Engineer: The target is a TPM domain-containing protein from Leeuwenhoekiella, possibly just one domain of it: MPSGSPKASSVFPKQKGSVNDFENILSESEEEELTRKIQELESATSNQIAVVTLVSIKPYSTIESYAFDLANYWGVGMEEKDNGIVIALGKELKQIRIENSMGIQQGLTDSETKRIIEELMIPEFKQEKYYKGLLKGIEAISLQLK

The starting design is a 63-residue minibinder: KRPRFIRPEQARRLLAELRAAKAANGGRLSARDRRILTNLINFLAQQDISYTYDPDTGTEIPR

The predicted pose of the binder on its target:
């Protein structure tokens, strides 16, 4: 049966892995290091992080709505645990969004996620240090979930 | 199958459904549904903290 609304395959990119740098703002070694950190968390706790950098959020008007639908389209996390996290960063958009699935909330509250974004990630992004901001975010999330 | 990421409105509807089911079943839920219920309550208590950063204006955009 055909999908209902605009075809998701034309709106959302195919997930490439744990780190999906479509804006091409990370070196290969930076992607590899972030991937290792994400996989270490998954091995230790089962929690899944997907990072995406965004060329476009069309036809959405906000990164919030785009990331929410992307997270569900990719199916980040395990259905029975609701343990997915999506970190969406738009360099040109100058926007960062973290979507936490509801099973994450007991180990990482929305208040803690806001603090991580504001205190650890955004200061690096303001200096155009995208890898460092993402690394700090992932490490802080990992510390809270272990 | 339900989505892995939900909004507060979806969470409130699911919470109401679980509470009605619990009431209809003598105050009992399966272990899975009790876990979901707890997660929903915790999720809704933390309301509207996710946001978008815009460095040009310094504006936080709560949910």
């Amino acid at each position: 049966m055909p999908s209902g609304s605009p075809k998701a395959s034309s709106v959302f990119p195919k997930q490439k892995g744990s780190v999906n740098d479509f804006e091409n703002i990370l070196s290969e070694s930076e992607e590899e290091e972030l991937t290792r950190k994400i996989q270490e968390l998954e091995s230790a706790t089962s929690n899944q992080i997907a990072v995406v950098t965004l060329v476009s959020i069309k036809p959405y008007s906000t990164i919030e709505s785009y990331a929410f639908d992307l997270a569900n389209y990719w199916g980040v996390g395990m259905e029975e645990k609701d343990n997915g996290i999506v970190i969406a960063l738009g360099k040109e958009l100058k926007q960062i969004r973290i979507e936490n699935s509801m099973g994450i909330q007991q180990g990482l509250t929305d208040s803690e996620t806001k603090r991580i974004i504001e205190e650890l990630m955004i200061p690096e992004f303001k200096q155009e240090k995208y890898y460092k901001g993402l690394l700090k975010g992932i490490e802080a999330i990992s510390l809270q979930l272990k | 199958k339900r989505p892995r990421f939900i909004r507060p409105e979806q969470a409130r509807r699911l919470l109401a459904e679980l509470r009605a089911a619990k009431a209809a079943n003598g105050g009992r839920l399966s272990a899975r549904d009790r876990r979901i219920l707890t997660n929903l309550i915790n999720f809704l208590a933390q309301q509207d903290i996710s946001y978008t950063y815009d460095p040009d204006t310094g504006t936080e955009i709560p949910r």

What does the site look like?

Analyst: It spans helices, strands and loops. The binder's opening loop sets Phe5 among target Phe68, Ala71, Asn72 and Val76, with flanking arginines near the acidic Glu64, Asp82 and Glu99. Its second helix lies against target Met102, Gln105 and Gln106, and the following loop and strand reach target Lys114 and Ile122. Binder numbering ends at 63, so higher numbers always belong to the target. All the structures and outcomes here are computed, with no experiment to confirm them.

Engineer: Taking the start as the running best, what does Arg2Glu/Pro3Ala/Phe43Tyr do?

Analyst: It is less likely to bind, by the model. Arg2, in the opening loop, forms a salt bridge with target Asp82, Pro3 grazes Asn72, and Phe43 in the second helix rests on Gln105. The mutant has no reliable placement. Putting glutamate beside an aspartate could cause repulsion, though the three changes can't be separated.

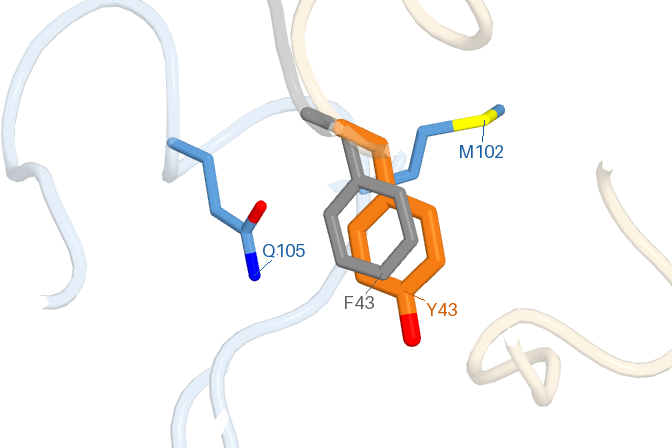
Phe43Tyr near target Met102 and Gln105, with the old side chain gray, the new one orange and target residues blue. The close-ups each come from a single predicted structure, whose polar contacts are dashed; the discussion ignores those that don't recur across predictions.

Engineer: And Ser50Asn/Glu60His/Arg63Val?

Analyst: This is predicted to be harmless, but no improvement. Ser50 in a loop, Glu60 in the second strand and Arg63 at the tail make no lasting contact with the target, and neither do their replacements. The binder shifts position, and the start remains the running best.

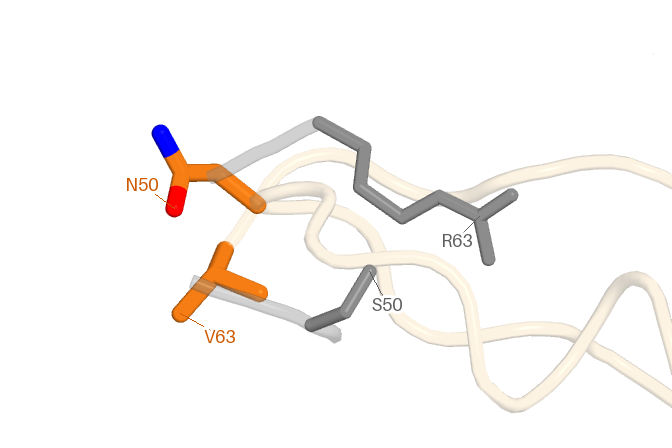
Arg63Val and Ser50Asn, with no target residue close enough to draw.

Engineer: What about Phe5Leu/Ile6Glu/Arg7Glu, all in the opening loop?

Analyst: The prediction is that it's harmful, with no settled complex. Phe5 nestles between target Phe68 and the Glu99 to Ser101 stretch, Ile6 leans on Met102, and Arg7 pairs with Glu64 and Glu99. Shrinking the ring, charging a greasy contact and reversing a complementary charge could each contribute.

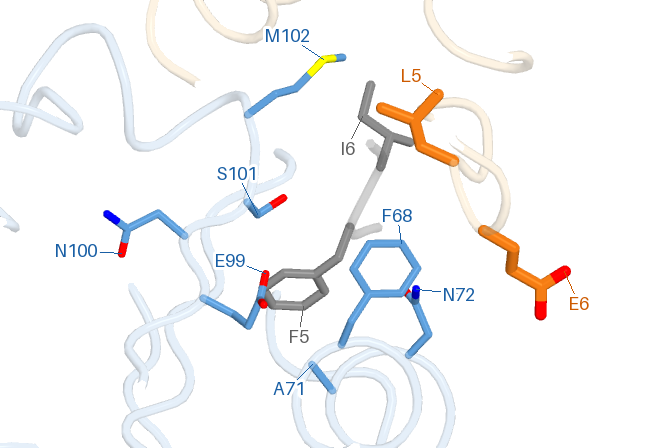
Phe5Leu and Ile6Glu beside target Phe68, Asn72 and Met102.

Engineer: How does Leu40Lys fare alone?

Analyst: By the model, it makes binding less likely. Leu40, on the second helix, sits against target Met102, and with lysine there the binder finds no dependable position. Methionine's nonpolar side chain probably needs a hydrophobic neighbour and offers nothing to offset a charge.

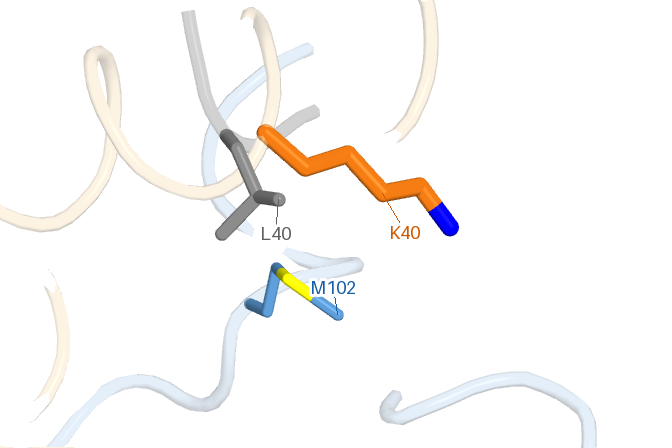
Leu40Lys next to target Met102.

Engineer: Next is Arg2Lys/Arg4Lys/Thr38Ile.

Analyst: That is predicted to be harmful, and the docking becomes uncertain. Arg4 lies along the target's Gly75 to Glu79 stretch, hydrogen bonding to the backbone of Gly75 and Gly77. Lysine keeps the charge there and at Arg2, facing Asp82, but lacks arginine's flat, multi-donor tip, which may matter. Thr38, in the second helix, only brushes Gln106.

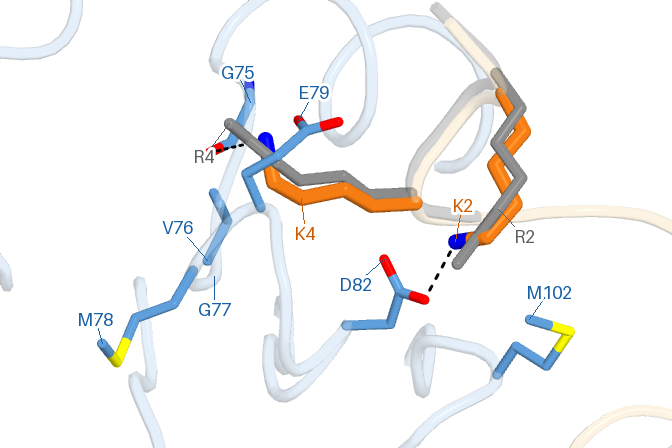
Arg4Lys and Arg2Lys along target Gly75 to Glu79 and Asp82.

Engineer: What happens with Lys1Arg/Ile49Gly/Tyr51Phe?

Analyst: It is about as likely to bind as the running best, by the model, and isn't adopted. Arg1 preserves Lys1's salt bridge to target Glu79. In the loop after the second helix, Ile49's faint contact with Asp110 and Ser111 and Tyr51's packing on Lys114 disappear as the binder shifts. Those contacts seem dispensable at this stage.

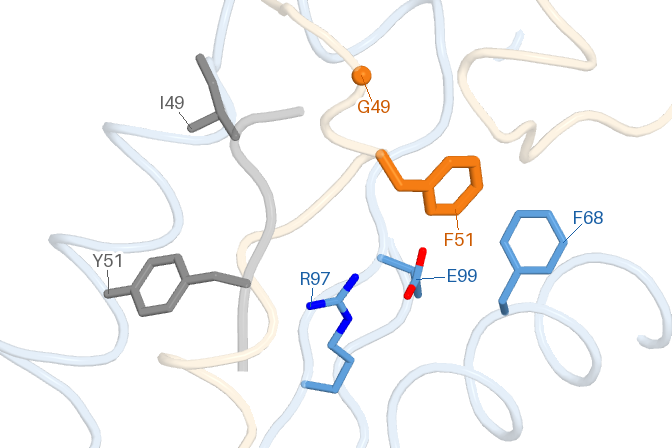
Tyr51Phe and Ile49Gly, with target Phe68, Arg97 and Glu99.

Engineer: And Ile6Val/Arg7Tyr/Gln46Glu?

Analyst: This mutant is less likely to bind, by the model, and has no clear pose. Valine offers target Met102 less surface than Ile6, and tyrosine can't reproduce Arg7's salt bridges to Glu64 and Glu99. Gln46, which touches Thr109 from the second helix, also turns acidic, so the cause stays open.

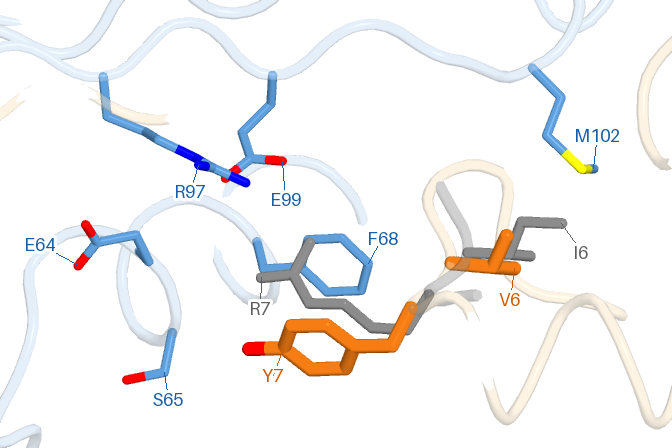
Arg7Tyr and Ile6Val near target Glu64, Phe68, Glu99 and Met102.

Engineer: How about Lys1Phe/Arg2Lys/Arg4Phe?

Analyst: It's predicted to be harmful. The original residues give the target's acidic loop region a salt bridge at Glu79, another at Asp82 and Arg4's hydrogen bonds. Phenylalanine side chains supply neither charge nor donors, which may be why no trustworthy complex emerges.

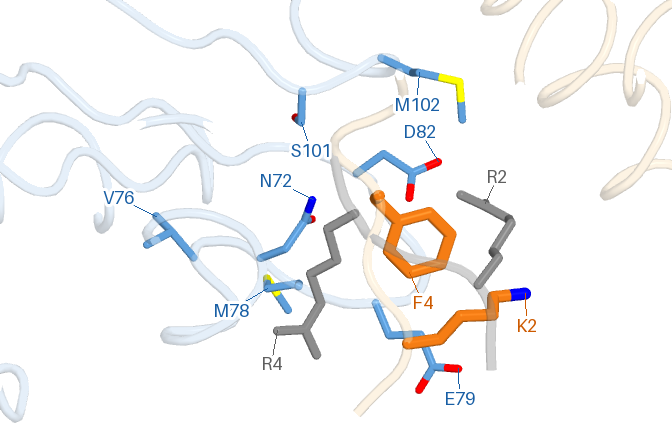
Arg4Phe and Arg2Lys near target Met78, Glu79 and Asp82.

Engineer: Then Phe5Gln/Asn39Met/Ser50Leu?

Analyst: Binding becomes less likely, by the model, and the placement is unresolved. Glutamine puts a polar group where Phe5 meets target Phe68 and Ala71. Methionine gives up the hydrogen bond from Asn39, on the second helix, to Gln106. Ser50 has no stable contact to lose, so I suspect the other two more.

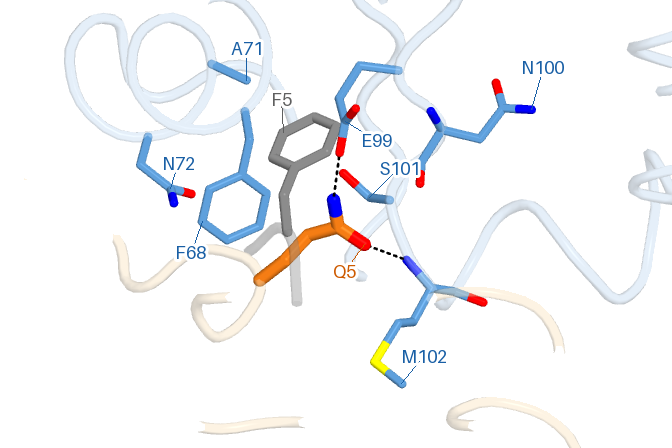
Phe5Gln among target Phe68, Ala71, Asn72 and Glu99 to Met102.

Engineer: What does Ala21Lys do?

Analyst: It is predicted to be helpful and becomes the running best. Position 21, in the first helix, has no sustained target contact as either residue. Elsewhere, binder Tyr51 gains a hydrogen bond to target Asp110 and packs against Asp110 and Thr113. The contacts don't explain how this lysine brings that about.

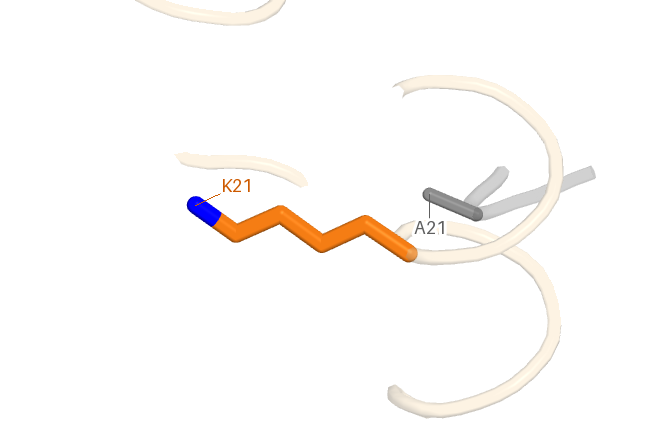
Ala21Lys, with no target residue within drawing range.

Engineer: With Lys21 in place, what about Phe5Ala?

Analyst: The mutant is far less likely to bind, by the model, and loses any convincing pose. Phe5 fills a pocket lined by target Phe68, Ala71, Asn72, Val76, Gly84 and Glu99 to Ser101. Alanine could still make its backbone hydrogen bond to Asn72, so this lone change points to the ring as an anchor.

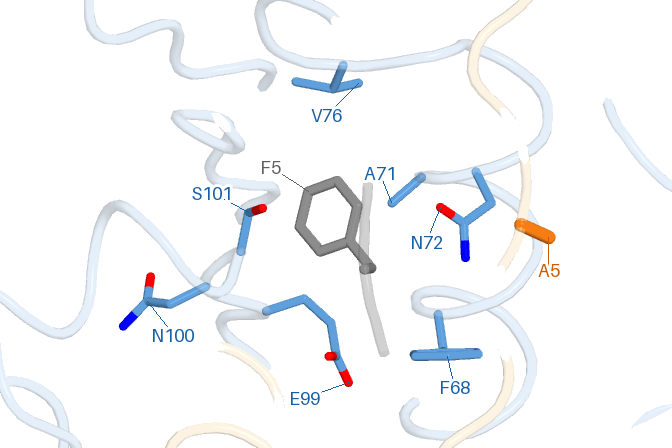
Phe5Ala amid target Phe68, Ala71, Asn72, Val76 and Glu99 to Ser101.

Engineer: And Arg4His/Arg7Trp/Tyr51Trp?

Analyst: That is predicted to be very harmful, leaving no reliable fit. Histidine probably can't span Arg4's reach to target Gly75 and Gly77, and Trp7 can't form Arg7's salt bridge to Glu99. Tyr51 now fits among Ile98, Asp110, Thr113, Lys114 and Ile117, where tryptophan may be too bulky. Any of these could be responsible.

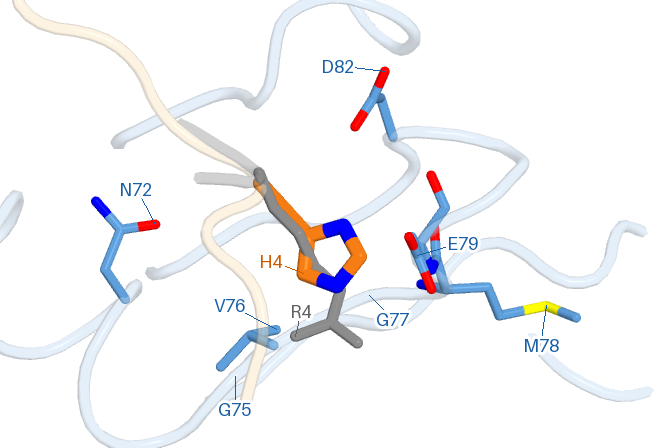
Arg4His beside target Asn72, Gly75 to Glu79 and Asp82.

Engineer: What comes of Phe5Arg/Arg7Val/Gly58Tyr?

Analyst: By the model, it is much less likely to bind, with no defined docking. Arginine brings a charge to Phe5's largely nonpolar pocket, while valine removes the one facing target Glu99. Gly58, in the second strand, skims Ile122 and Lys126, and a tyrosine might crowd them.

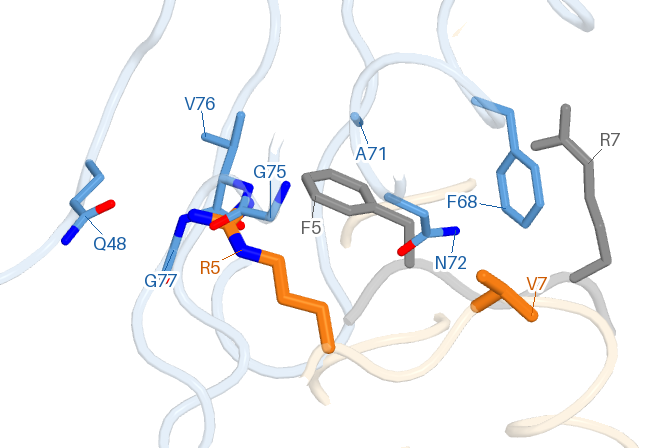
Phe5Arg and Arg7Val, with target Phe68, Ala71, Asn72 and Gly75 to Gly77.

Engineer: How does Phe5Val compare?

Analyst: It is predicted to be severely harmful, and the binder no longer settles. Valine is hydrophobic, but short and branched, so it likely can't cover the surface from target Phe68 to Asn100 as the ring does. Greasiness alone appears insufficient.

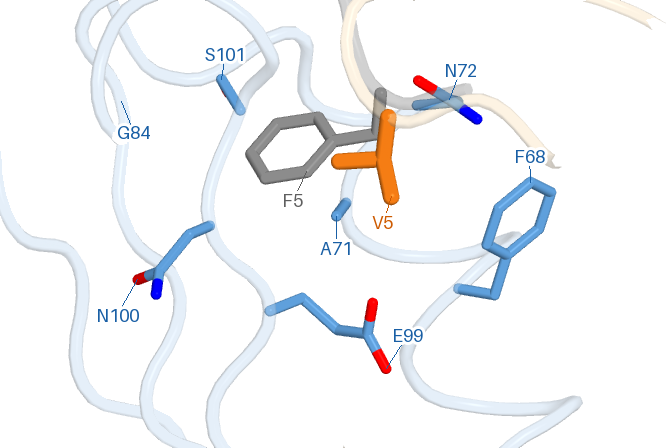
Phe5Val among target Phe68, Ala71, Asn72, Gly84 and Glu99 to Ser101.

Engineer: And Phe5Leu/Arg32Lys/Asp54Trp?

Analyst: This one is less likely to bind, by the model, and its position is uncertain. Arg32, in the second helix, just reaches target Glu80, and Asp54, in the first strand, rests against Lys94, where tryptophan removes a complementary charge. Leucine may fill Phe5's pocket poorly, though it isn't tested alone.

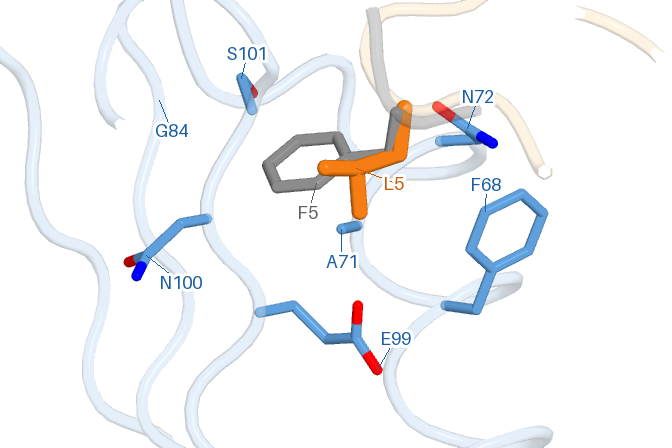
Phe5Leu with target Phe68, Ala71, Asn72, Gly84 and Glu99 to Ser101.

Engineer: What about Arg4Gln/Phe5Leu/Asp54Tyr?

Analyst: It's predicted to be strongly harmful, without a credible pose. The ring at 5 and the acid beside target Lys94 go again, and a shorter, neutral glutamine replaces Arg4 along Gly75 to Glu79. Disturbing two adjacent, well-connected loop residues plausibly compounds the damage.

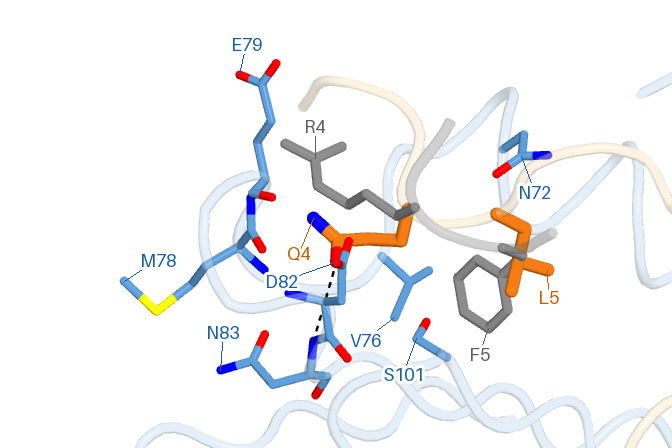
Arg4Gln and Phe5Leu near target Asn72, Val76, Glu79 and Ser101.

Engineer: How does Thr38Glu/Gln46Asn/Pro55Ile do?

Analyst: It is far more likely to bind, by the model, and all three changes enter the running best. Pro55, in the loop after the first strand, has a backbone hydrogen bond with target Lys126. Ile55 makes one with Lys94 instead, still packing on Gln95 and Phe125. Unlike proline, isoleucine has a backbone NH, which may suit pairing with the target's strand. Neither residue at 38 holds a contact, and Asn46 loses Gln46's hydrogen bonds to Gln105 and Asp110.

Elsewhere, binder Arg2, Arg35 and Ile49 gain hydrogen bonds to target Glu79, Glu80 and Asn100 respectively. Arg7 loses its bridge to Glu99 but also escapes the like charge of Arg97. Ile55 is a plausible contributor, but no mutant isolates it.

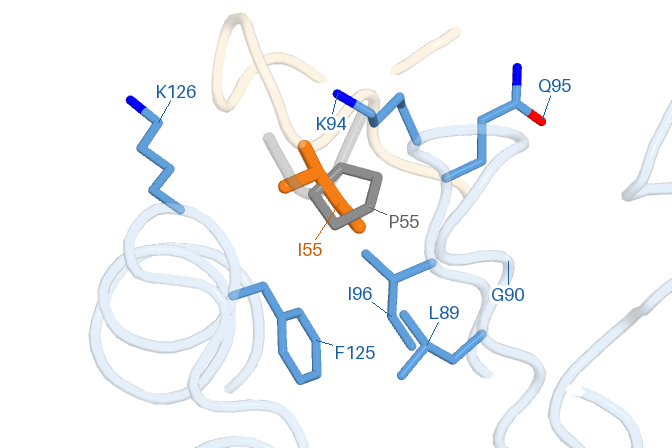
Pro55Ile near target Leu89, Lys94 to Ile96, Phe125 and Lys126.

Engineer: From there, what does Phe43Tyr/Asn46Gly/Tyr51Asn do?

Analyst: It is predicted to be helpful, and takes over as the running best. Tyr43 keeps Phe43's present contact with target Met102 and adds Gln105, while Gly46 only grazes Asp110. Asn51 retains Tyr51's backbone pairing with Ile98, hydrogen bonds to the backbone of Asp110 and Lys114, and packs on Thr113 and Ile117. Binder Ile49 settles against Asp110, Ser111 and Lys114, although Ile6 leaves Met102 and Arg2 and Arg4 each lose a hydrogen bond.

The smaller residues may let the loop sit closer, but the credit is shared. Since Tyr43 fits here, it may not be the problem in the earlier mutant with Arg2Glu.

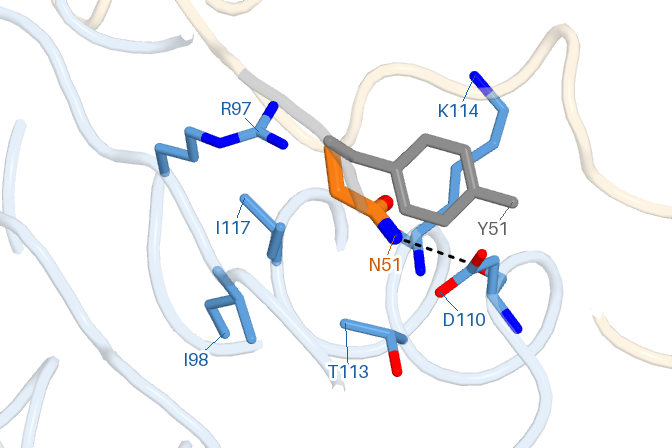
Tyr51Asn among target Arg97, Ile98, Asp110, Thr113, Lys114 and Ile117.

Engineer: And Asn42Tyr?

Analyst: That is predicted to be harmless, with no clear gain, so Asn42 stays. From the second helix it lies on target Gln105, and tyrosine extends the contact to Gln106. Extra surface against these polar side chains seems to add little.

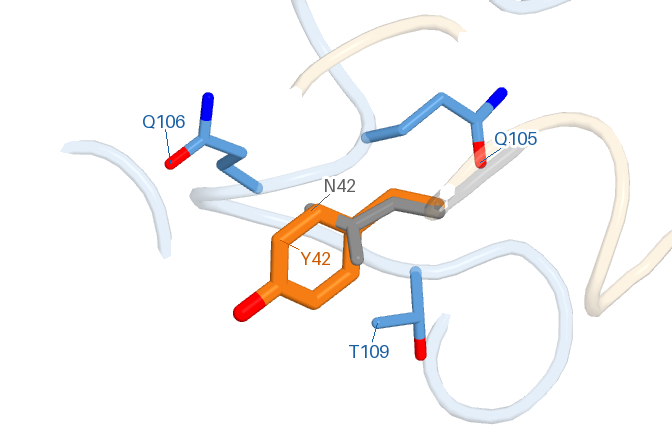
Asn42Tyr beside target Gln105, Gln106 and Thr109.

Engineer: Which design is best overall?

Analyst: The one carrying Ala21Lys/Thr38Glu/Phe43Tyr/Gln46Gly/Tyr51Asn/Pro55Ile. By the model, it is far more likely to bind than the start, and its interface is confidently predicted. Its sequence is: KRPRFIRPEQARRLLAELRAKKAANGGRLSARDRRILENLINYLAGQDISNTYDIDTGTEIPR

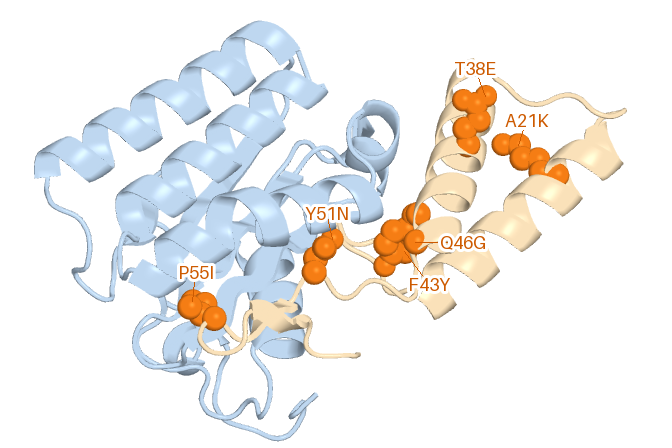
The whole final complex, with the target pale blue, the binder pale orange and side chains that differ from the start as orange spheres.

Engineer: So what does this target want from a binder?

Analyst: The predictions favor phenylalanine at binder position 5, in the pocket by target Phe68, and hydrophobic Leu40 against Met102. Single changes support both. They also favor arginines at 2, 4 and 7, facing target Asp82, the Gly75 to Glu79 stretch and Glu64, though that evidence comes only from combined changes.

The favored design also pairs its backbone with the target's strand, Asn51 to Ile98, Tyr53 to Ile96 and Ile55 to Lys94. It has a small polar side chain at 51, an aromatic at 53 against Ile117 and Ile122, and a hydrophobic one at 55 against Phe125. Binder Asp56 and Glu60 meet target Lys94 and Lys114, and Tyr43 covers Met102 and Gln105. Lys21 is favored too, for reasons the contacts leave unexplained. The predictions argue against shrinking Phe5, putting a charge against Met102, and stripping or reversing the opening loop's positive charges.